Target, a stress responsive A/B barrel domain from Fusarium: MSQPIYRVTLFKIPREEDQQKVLDIYNSMPPRVLKGRRPYVRLVTVGKPKPDQRAQGFTVAAVSRFDTPDDMAFYDNECPCHAELKTFAKSVHEGMVMVYFDNELLSI

Starting binder, a nanobody numbered sequentially along its chain: QVQLQESGGGLVQAGGSLRLSCAASGNISSNYVLGWYRQAPGKEREFVAGIHRVYTGYADSVKGRFTISRDNAKNTVYLQMNSLKPEDTAVYYCAALNLPGDYDYWGQGTQVTVSS

This is the structural model for those sequences.
Amino acid sequence: MSQPIYRVTLFKIPREEDQQKVLDIYNSMPPRVLKGRRPYVRLVTVGKPKPDQRAQGFTVAAVSRFDTPDDMAFYDNECPCHAELKTFAKSVHEGMVMVYFDNELLSI
Amino acid sequence: QVQLQESGGGLVQAGGSLRLSCAASGNISSNYVLGWYRQAPGKEREFVAGIHRVYTGYADSVKGRFTISRDNAKNTVYLQMNSLKPEDTAVYYCAALNLPGDYDYWGQGTQVTVSS
């Protein structure tokens, strides 16, 4: 049974205007990340973590979903929107974390 | 829950213009991506244009010729097609994509035929 891939990306971006720019780039993606009949990435949500010691200084969070590993590879290697995001984020972030996983919550 | 109905297709001469409409029934939130796809005989359905809030995206083959727009009050998305070419001949489908969910909604399609 094929399972979608969920991906969490966190950035440490110190300047608020740069945080907003990253959010703006993410918000521009939905109509631009379509290939064939469907999107190769679905943005579940993006936002700014609330203040909390456990947030460890991360200031932007994104949750993405991919229907297949090939879609995630295309997003990583060939998506112009993601290239724009990576170029800008690299110029302004002080650290990032990315993890991806299968949904192991049963009975949905 | 969401139903999409295309209109505005027809026969048009090359170089001409046509405007497609897609009326959405039900409560379409601003989080839906609305868009147009097309399928020519013997080919796979391909992306044409999409809109999400104020953001738009276009296939390279239609950039500069087609414009997508949305009327939120009427729950309707439009595709203005200018400088039409015979290769634009296809059935055009409206689609609504739910960003957080797994489901897509599609219209029945409207035929666009561009004569040389």
């Amino acid at each position: 049974m094929s399972q979608p891939i969920y991906r969490v990306t966190l950035f440490k971006i110190p300047r608020e205007e740069d945080q907003q720019k990253v959010l703006d780039i993410y918000n521009s993606m939905p109509p631009r990340v379509l290939k064939g009949r469907r999107p190769y990435v679905r943005l579940v949500t993006v936002g700014k973590p609330k203040p909390d010691q456990r947030a460890q200084g991360f200031t932007v969070a994104a949750v993405s979903r991919f229907d297949t590993p090939d879609d995630m590879a295309f997003y990583d290697n060939e998506c112009p929107c993601h290239a724009e995001l990576k170029t800008f984020a690299k110029s302004v972030h002080e650290g990032m974390v990315m993890v991806y996983f299968d949904n192991e919550l049963l009975s949905i | 829950q969401v139903q999409l109905q295309e209109s505005g297709g027809g026969l048009v001469q090359a170089g001409g213009s046509l405007r497609l409409s897609c009326a959405a029934s039900g409560n379409i939130s601003s989080n839906y991506v609305l868009g147009w796809y097309r399928q020519a005989p013997g080919k796979e359905r391909e992306f044409v244009a999409g809109i999400h809030r104020v953001y738009t995206g276009y296939a390279d083959s239609v950039k500069g010729r087609f414009t997508i727009s949305r009327d939120n009050a009427k729950n309707t998305v439009y595709l203005q097609m200018n400088s039409l070419k015979p290769e634009d001949t296809a059935v055009y489908y409206c689609a609504a994509l739910n960003l957080p969910g797994d489901y897509d909604y599609w219209g029945q399609g409207t035929q666009v035929t561009v004569s040389s």

The target's site has a helical stretch running through Asp24, Asn27, Pro30, Pro31 and Arg32, a loop from Val33 to Pro39, and Arg42 on a strand, with Arg65 nearby. The binder starts with CDR1 and CDR2 against the helical part, framework residues against the loop, and CDR3 aspartates paired with Arg42 and Arg65.

All structures here are computed, so every binding effect is a prediction rather than a measurement. Each mutant is built on and compared with the reference, the best design so far. Mutated residues always belong to the binder.

## Mutant 1

What are Tyr55 to Phe and Gly57 to Ser likely to do to binding?

Likely diminish it sharply. In CDR2, Tyr55 rests on the target's Asn27, Ser28 and Pro31, while Gly57 grazes Pro31 and Arg32. The mutant has no reliable pose, so the lost hydroxyl and the added serine cannot be judged separately.

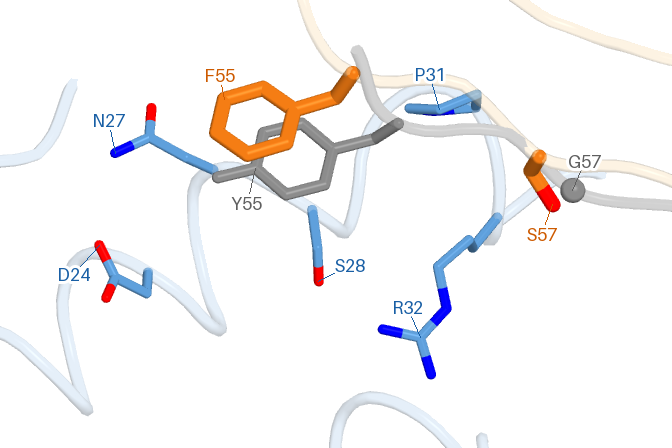
Tyr55 to Phe and Gly57 to Ser near target Asn27 and Pro31, with old side chains gray, new ones orange and target residues blue. Throughout, dashed lines are the polar contacts of just the one model drawn; the text follows the consensus of the predictions, so the two can differ.

## Mutant 2

How do Tyr55 to Asn and Gly57 to Asp alter recognition of the target?

Predicted recognition worsens, and the placement is uncertain. Asparagine lacks the broad ring that lies on the target's helix, and aspartate brings charge beside its nonpolar Pro31. Either could outweigh any attraction to Arg32.

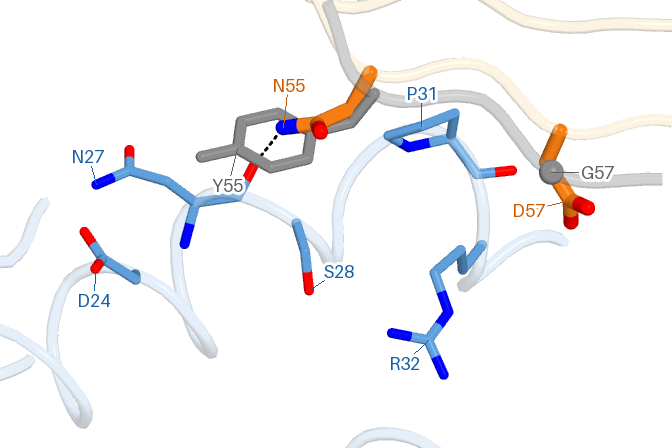
Tyr55 to Asn and Gly57 to Asp near target Asn27, Pro31 and Arg32.

## Mutant 3

What do Val33 to Asn and Leu99 to Val do to the interaction?

They are predicted to loosen it greatly, leaving no dependable pose. Val33 in CDR1 covers the target's Pro30 and Pro31, and Leu99 in CDR3 also meets Pro30. Proline rings offer hydrocarbon surface, which a polar amide and a shorter side chain probably cover less well.

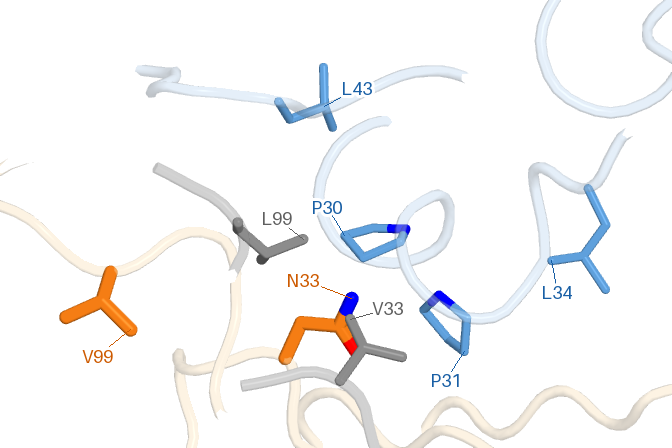
Val33 to Asn and Leu99 to Val beside target Pro30 and Pro31.

## Mutant 4

Do Tyr55 to Arg, Leu97 to Ala and Leu99 to Lys favour binding?

They strongly disfavour predicted binding, and no clear pose emerges. Alanine shortens the CDR3 side chain that meets the target's Pro39. The other mutations replace packing residues with positive charges, plausibly unwelcome at an arginine-rich site.

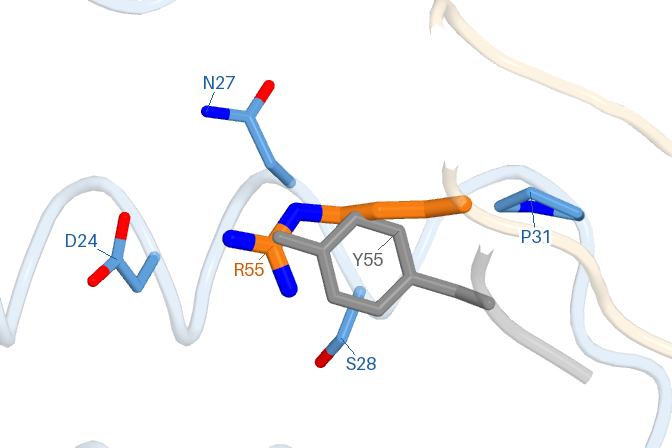
Tyr55 to Arg near target Asp24, Asn27, Ser28 and Pro31.

## Mutant 5

Is combining Val33 to Ile, Ile51 to Leu, Gly57 to Glu and Leu99 to Val an upgrade?

No, a predicted downgrade, with an unsettled pose. The original residues all touch the target's proline pair, Ile51 and Gly57 only faintly. Three mutations preserve hydrophobicity, so shape may matter here, although the new glutamate could equally be responsible.

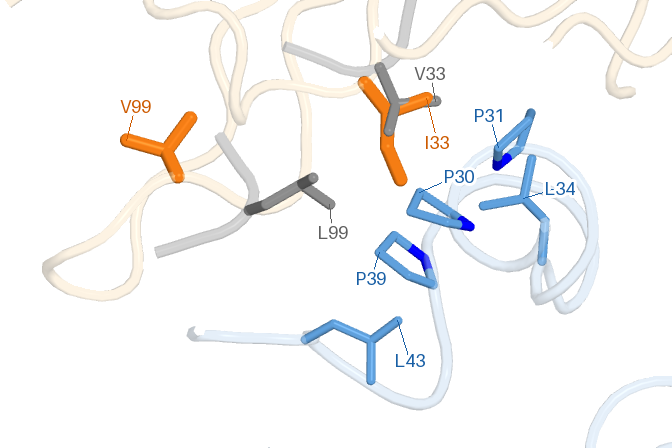
Val33 to Ile and Leu99 to Val around target Pro30 and Pro31.

## Mutant 6

What are Gly57 to Pro and Asp102 to Asn likely to do to binding?

Likely enhance it greatly, and this mutant becomes the reference. Where glycine only brushed the target's Pro31 and Arg32, proline sits against both, and may also stiffen CDR2. Asn102 replaces a salt bridge to target Arg65 with a hydrogen bond.

The pose shifts: framework Tyr37 leaves the target's Arg37 to meet Leu34 and hydrogen-bond to the Pro31 backbone, while framework Phe47 moves from Leu34 to Pro31. Neither mutation can take sole credit.

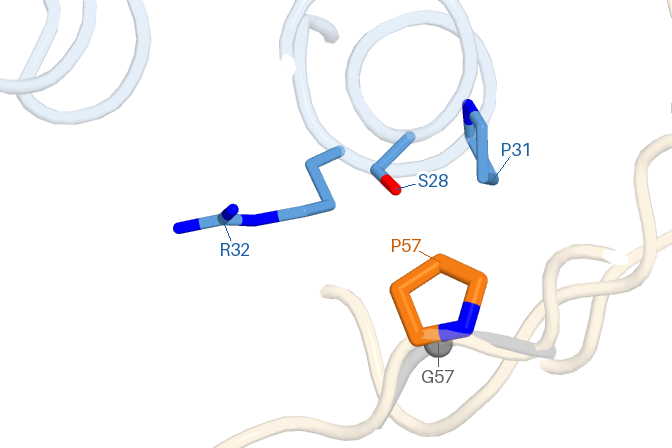
Gly57 to Pro beside target Ser28, Pro31 and Arg32, with the old binder laid onto the new pose.

## Mutant 7

How do Gly50 to Ile and Leu99 to Asn alter recognition?

Recognition is expected to worsen severely, with no credible pose. Gly50 in CDR2 just reaches the target's Pro31 and may have little room for a side chain. Asn99 also removes the leucine's nonpolar cover from Pro30.

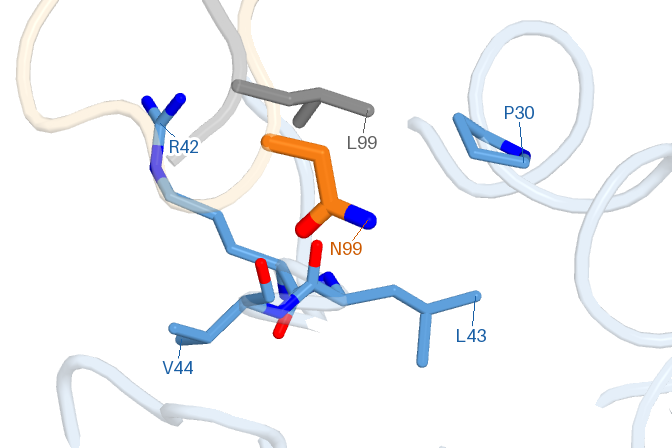
Leu99 to Asn near target Pro30 and Arg42, with the mutant laid onto the reference pose.

## Mutant 8

What do Val33 to Leu, Gly50 to Arg and Leu99 to Ile do to the interaction?

They loosen the modelled interaction drastically, and the binder finds no consistent position. Positions 33 and 99 stay hydrophobic but branch differently against the target's prolines. Arg50 adds bulk and charge near Pro31, so crowding is a reasonable suspicion.

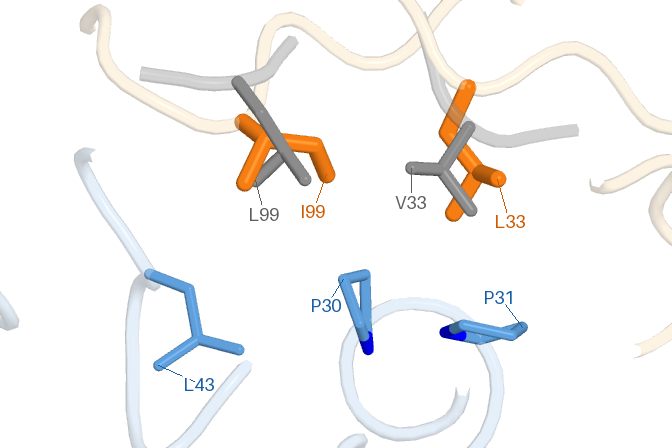
Leu99 to Ile and Val33 to Leu beside target Pro30 and Pro31.

## Mutant 9

Do Val33 to Leu, Gly50 to Leu, Leu99 to Glu and Pro100 to Ala favour binding?

They heavily disfavour it in the prediction, which gives no trustworthy pose. Position 50 again grows, and a carboxylate replaces the leucine on target Pro30. Alanine may also relax CDR3 where the Pro100 backbone hydrogen-bonds to target Arg65.

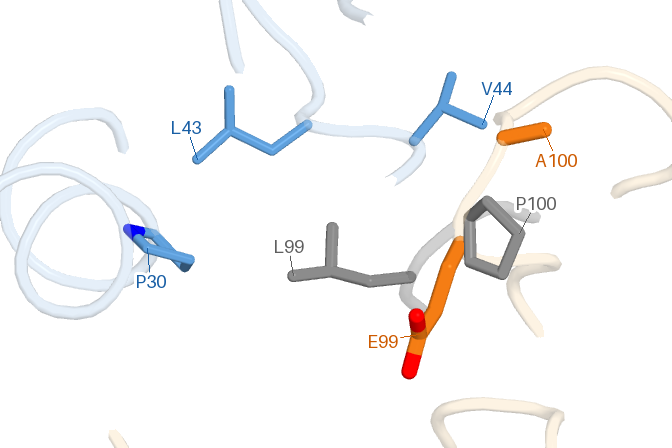
Leu99 to Glu and Pro100 to Ala near target Pro30, Leu43 and Val44.

## Mutant 10

Is combining Val33 to Tyr, Asn98 to Gln, Asn102 to Lys and Asp104 to Met an upgrade?

No, a large predicted downgrade. Tyr33 keeps the proline contacts and hydrogen-bonds to the target's Asn27 backbone, but the binder's His52 loses its own bond there. Gln98 drops a faint contact with target Arg42.

Lys102 gives up the bond to Arg65 and lies against Arg42, while Met104 adds packing on target Leu34 but loses the Arg42 salt bridge. Removing an acid and adding a base beside that arginine probably hurts.

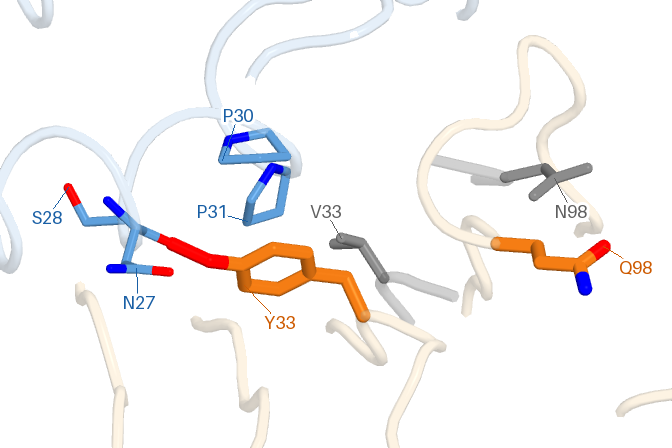
Val33 to Tyr and Asn98 to Gln, with target Asn27, Pro30 and Pro31.

## Mutant 11

What are Val33 to Glu, Gly50 to Ile and Tyr55 to Thr likely to do to binding?

Likely diminish it steeply, with no convincing pose. In this reference, Tyr55 lies on the target's Asp24 and Asn27 and hydrogen-bonds to Asp24, a reach threonine probably cannot match. Charge at 33 and bulk at 50 may also disturb the fit around the prolines.

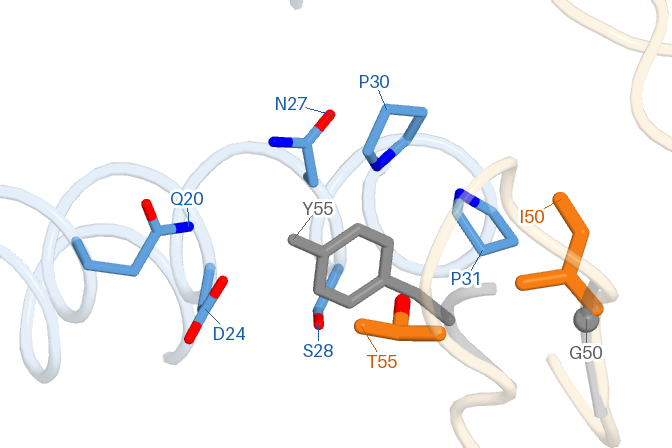
Tyr55 to Thr and Gly50 to Ile near target Asp24 and Pro31, with the mutant laid onto the reference pose.

## Mutant 12

How do Tyr55 to Asn, Leu99 to Tyr and Gly101 to Asp alter recognition?

Modelled recognition worsens. Asn55 keeps the target's Asn27 but loses Asp24. The Gly101 backbone hydrogen-bonds to target Arg42 and Arg65, whereas Asp101 makes no lasting contact despite its complementary charge. Tyr99 holds Pro30 and adds Arg42, apparently too little to compensate.

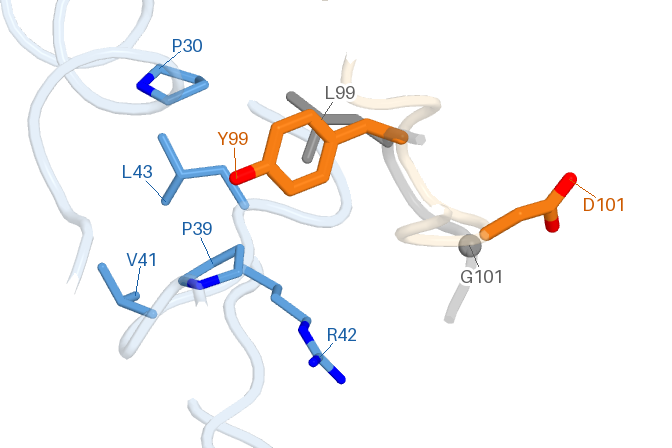
Leu99 to Tyr and Gly101 to Asp near target Pro30 and Arg42.

## Mutant 13

What do Tyr55 to Ser and Gly101 to Ser do to the interaction?

They are expected to loosen it considerably, and the pose becomes unreliable. Ser55 retains a hydroxyl but lacks the ring that carries it to target Asp24. Ser101 may disturb the backbone bonds to the target's arginines, though its share is unknown.

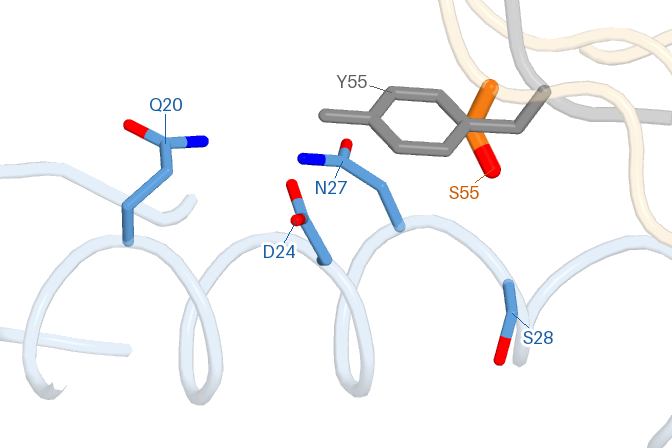
Tyr55 to Ser near target Gln20, Asp24, Asn27 and Ser28.

## Mutant 14

Do Leu34 to Tyr, Arg53 to Met, Tyr103 to Thr and Asp104 to Glu favour binding?

They favour predicted binding, and all four enter the reference. The longer Glu104 keeps the salt bridge to target Arg42 and the Pro39 contact while also reaching Arg38. Tyr34 and Thr103 newly skim the target's Pro31 and Arg42, respectively, and position 53 stays out of contact.

The binder's Leu97 gains target Pro30, and Asn102 switches from Arg65 to Arg42. Glutamate's reach is a plausible contributor, but is not tested alone.

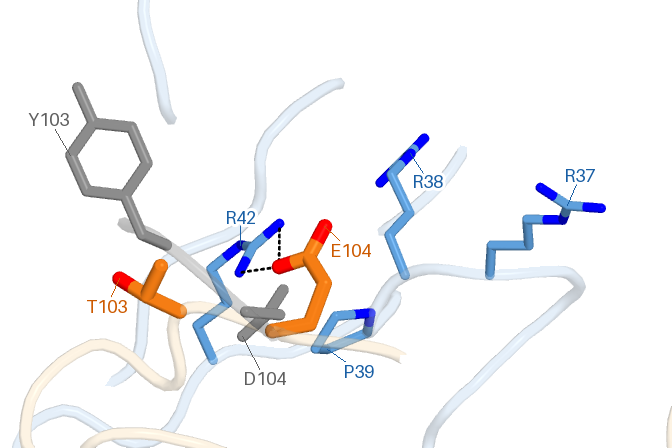
Asp104 to Glu and Tyr103 to Thr beside target Arg38, Pro39 and Arg42.

## Mutant 15

Is combining Pro57 to Gly, Asn102 to Asp, Thr103 to Leu and Glu104 to Asp an upgrade?

No, a major downgrade in the prediction. Gly57 loses proline's firm contact with target Arg32, and Leu103 makes no stable contact. Asp102 exchanges bonds to the target's Arg42 and Leu43 for an Arg65 salt bridge, while Asp104 keeps its bridge but leaves Arg38 and Pro39.

The binder shifts back toward its starting arrangement, pulling its Tyr37 and Phe47 off target Pro31. An extra salt bridge seems a poor trade for that packing.

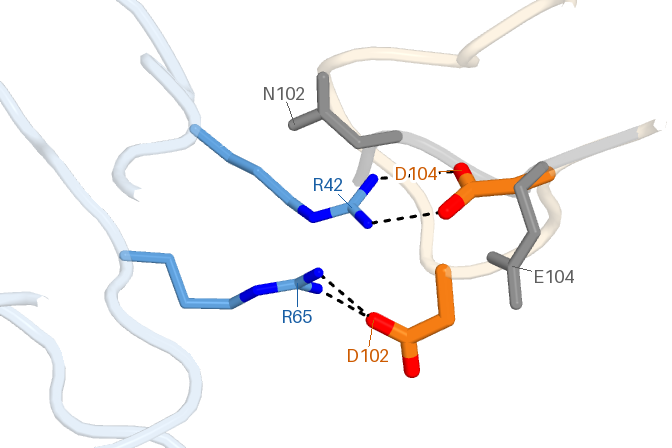
Asn102 to Asp and Glu104 to Asp near target Arg42 and Arg65, with the old binder laid onto the new pose.

## Mutant 16

What are Asn98 to Asp, Gly101 to Thr and Asn102 to Ser likely to do to binding?

Likely enhance it, and all three are carried forward. Ser102 hydrogen-bonds to target Arg42 but drops the bond to Leu43. Thr101 gives up backbone bonds to the target's Leu43 and Arg65 and only grazes Arg38. Position 98 remains without a steady partner.

The gain may lie elsewhere. The binder's Tyr37 adds bonds to the target backbone at Arg32 and Leu34, and its Arg45 escapes the like-charged Arg37 to bond with the Lys35 backbone. Glu104 now lies along the target's loop, bonding to its backbone in place of the Arg42 salt bridge.

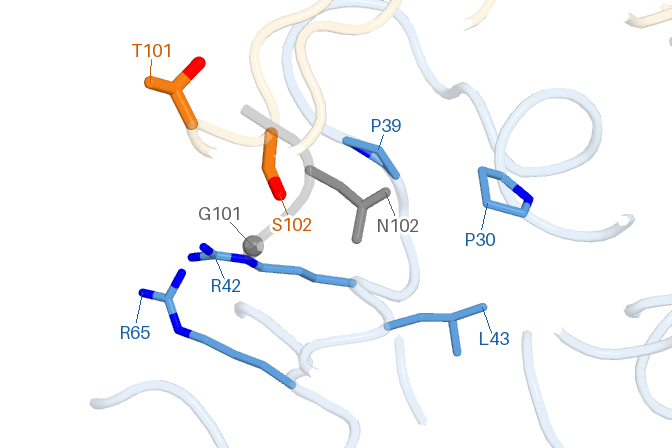
Asn102 to Ser and Gly101 to Thr near target Arg42, Leu43 and Arg65.

## Mutant 17

How do Gly50 to Pro, Leu99 to Glu, Thr103 to Leu and Glu104 to Asp alter recognition?

Computed recognition worsens markedly, with no secure pose. Glu104 hydrogen-bonds to the target backbone at Lys35, Gly36 and Arg37, and aspartate may fall short. Changes beside the target's prolines at 50 and 99 could matter as much, while Thr103 has only a slight Arg37 contact to lose.

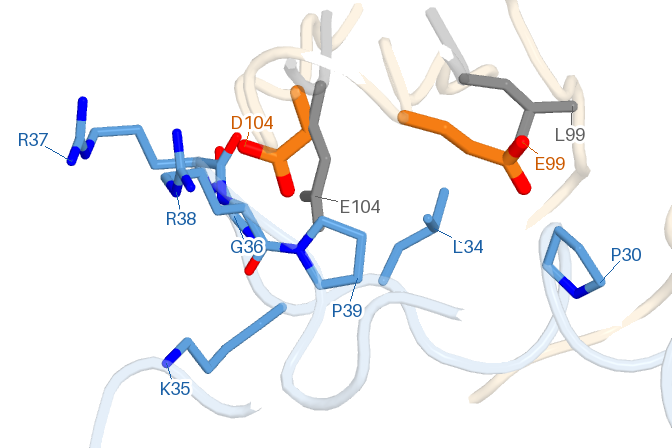
Glu104 to Asp and Leu99 to Glu near target Pro30 and the Leu34 to Pro39 loop, with the mutant laid onto the reference pose.

## Mutant 18

What do Val33 to Thr and Ser102 to Leu do to the interaction?

They are predicted to loosen it greatly. Thr33 still covers the target's prolines, though with a more polar surface. Leu102 touches target Arg42 but cannot replace serine's hydrogen bond. The binder's Tyr37 and Arg45 also lose their recently gained backbone bonds, and Arg45 again approaches target Arg37, suggesting that small changes reseat the framework.

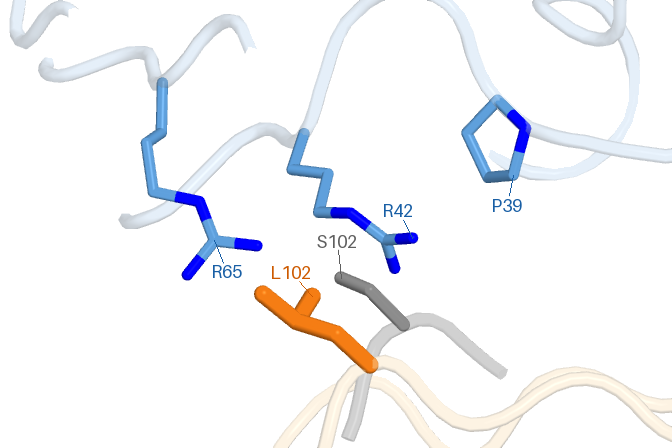
Ser102 to Leu near target Pro39, Arg42 and Arg65.

## Mutant 19

Do Tyr34 to Val, His52 to Met, Thr103 to Gln and Glu104 to Tyr favour binding?

They strongly disfavour modelled binding, leaving the pose undetermined. Methionine cannot reproduce the His52 hydrogen bond to the target's Asn27 backbone, and a bulky tyrosine is unlikely to mimic Glu104 along the loop. Tyr34 and Thr103 make only glancing contacts, so probably matter less.

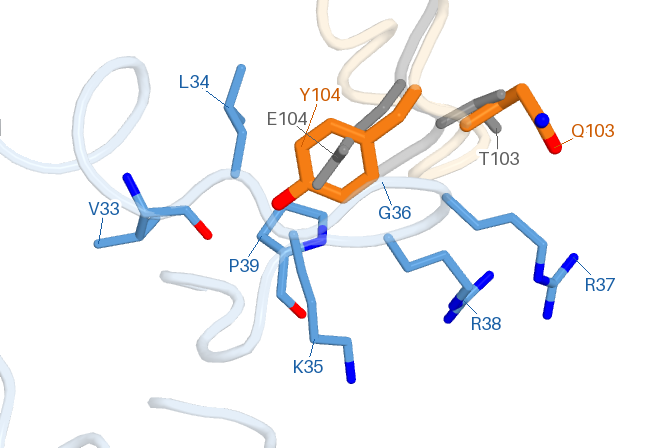
Glu104 to Tyr and Thr103 to Gln along the target's Val33 to Pro39 loop, with the mutant laid onto the reference pose.

## What this target wants

The best design is mutant 16, with a confidently modelled interface and far better predicted binding than the start: QVQLQESGGGLVQAGGSLRLSCAASGNISSNYVYGWYRQAPGKEREFVAGIHMVYTPYADSVKGRFTISRDNAKNTVYLQMNSLKPEDTAVYYCAALDLPTSTEYWGQGTQVTVSS

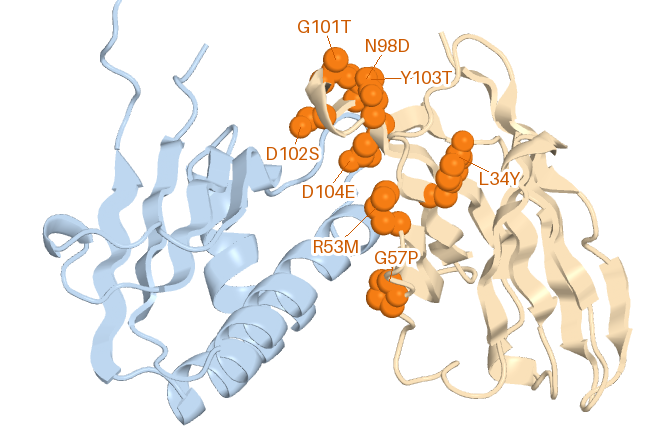
The final complex, with the target pale blue, the binder pale orange and side chains that differ from the start as orange spheres.

The predictions favour close nonpolar packing around the target's Pro30 and Pro31, supplied by the binder's Val33, Phe47, Pro57, Leu97 and Leu99, with glycine left at 50. Along the target's helix they favour Tyr55, long enough to bond to Asp24, and His52, bonded to the Asn27 backbone.

The target's loop appears to want partners for its backbone, which the binder provides through Tyr37, Arg45, Glu104 and Trp106. Position 104 does best with a long acidic side chain, and position 102 with a small, neutral hydrogen-bonding one facing target Arg42.

The predictions discourage bulk at 50, polar or charged residues at 33 and 99, losing the tyrosine at 55, and pursuing salt bridges at the expense of fit. Because every mutant combines mutations, each single-position preference remains an inference.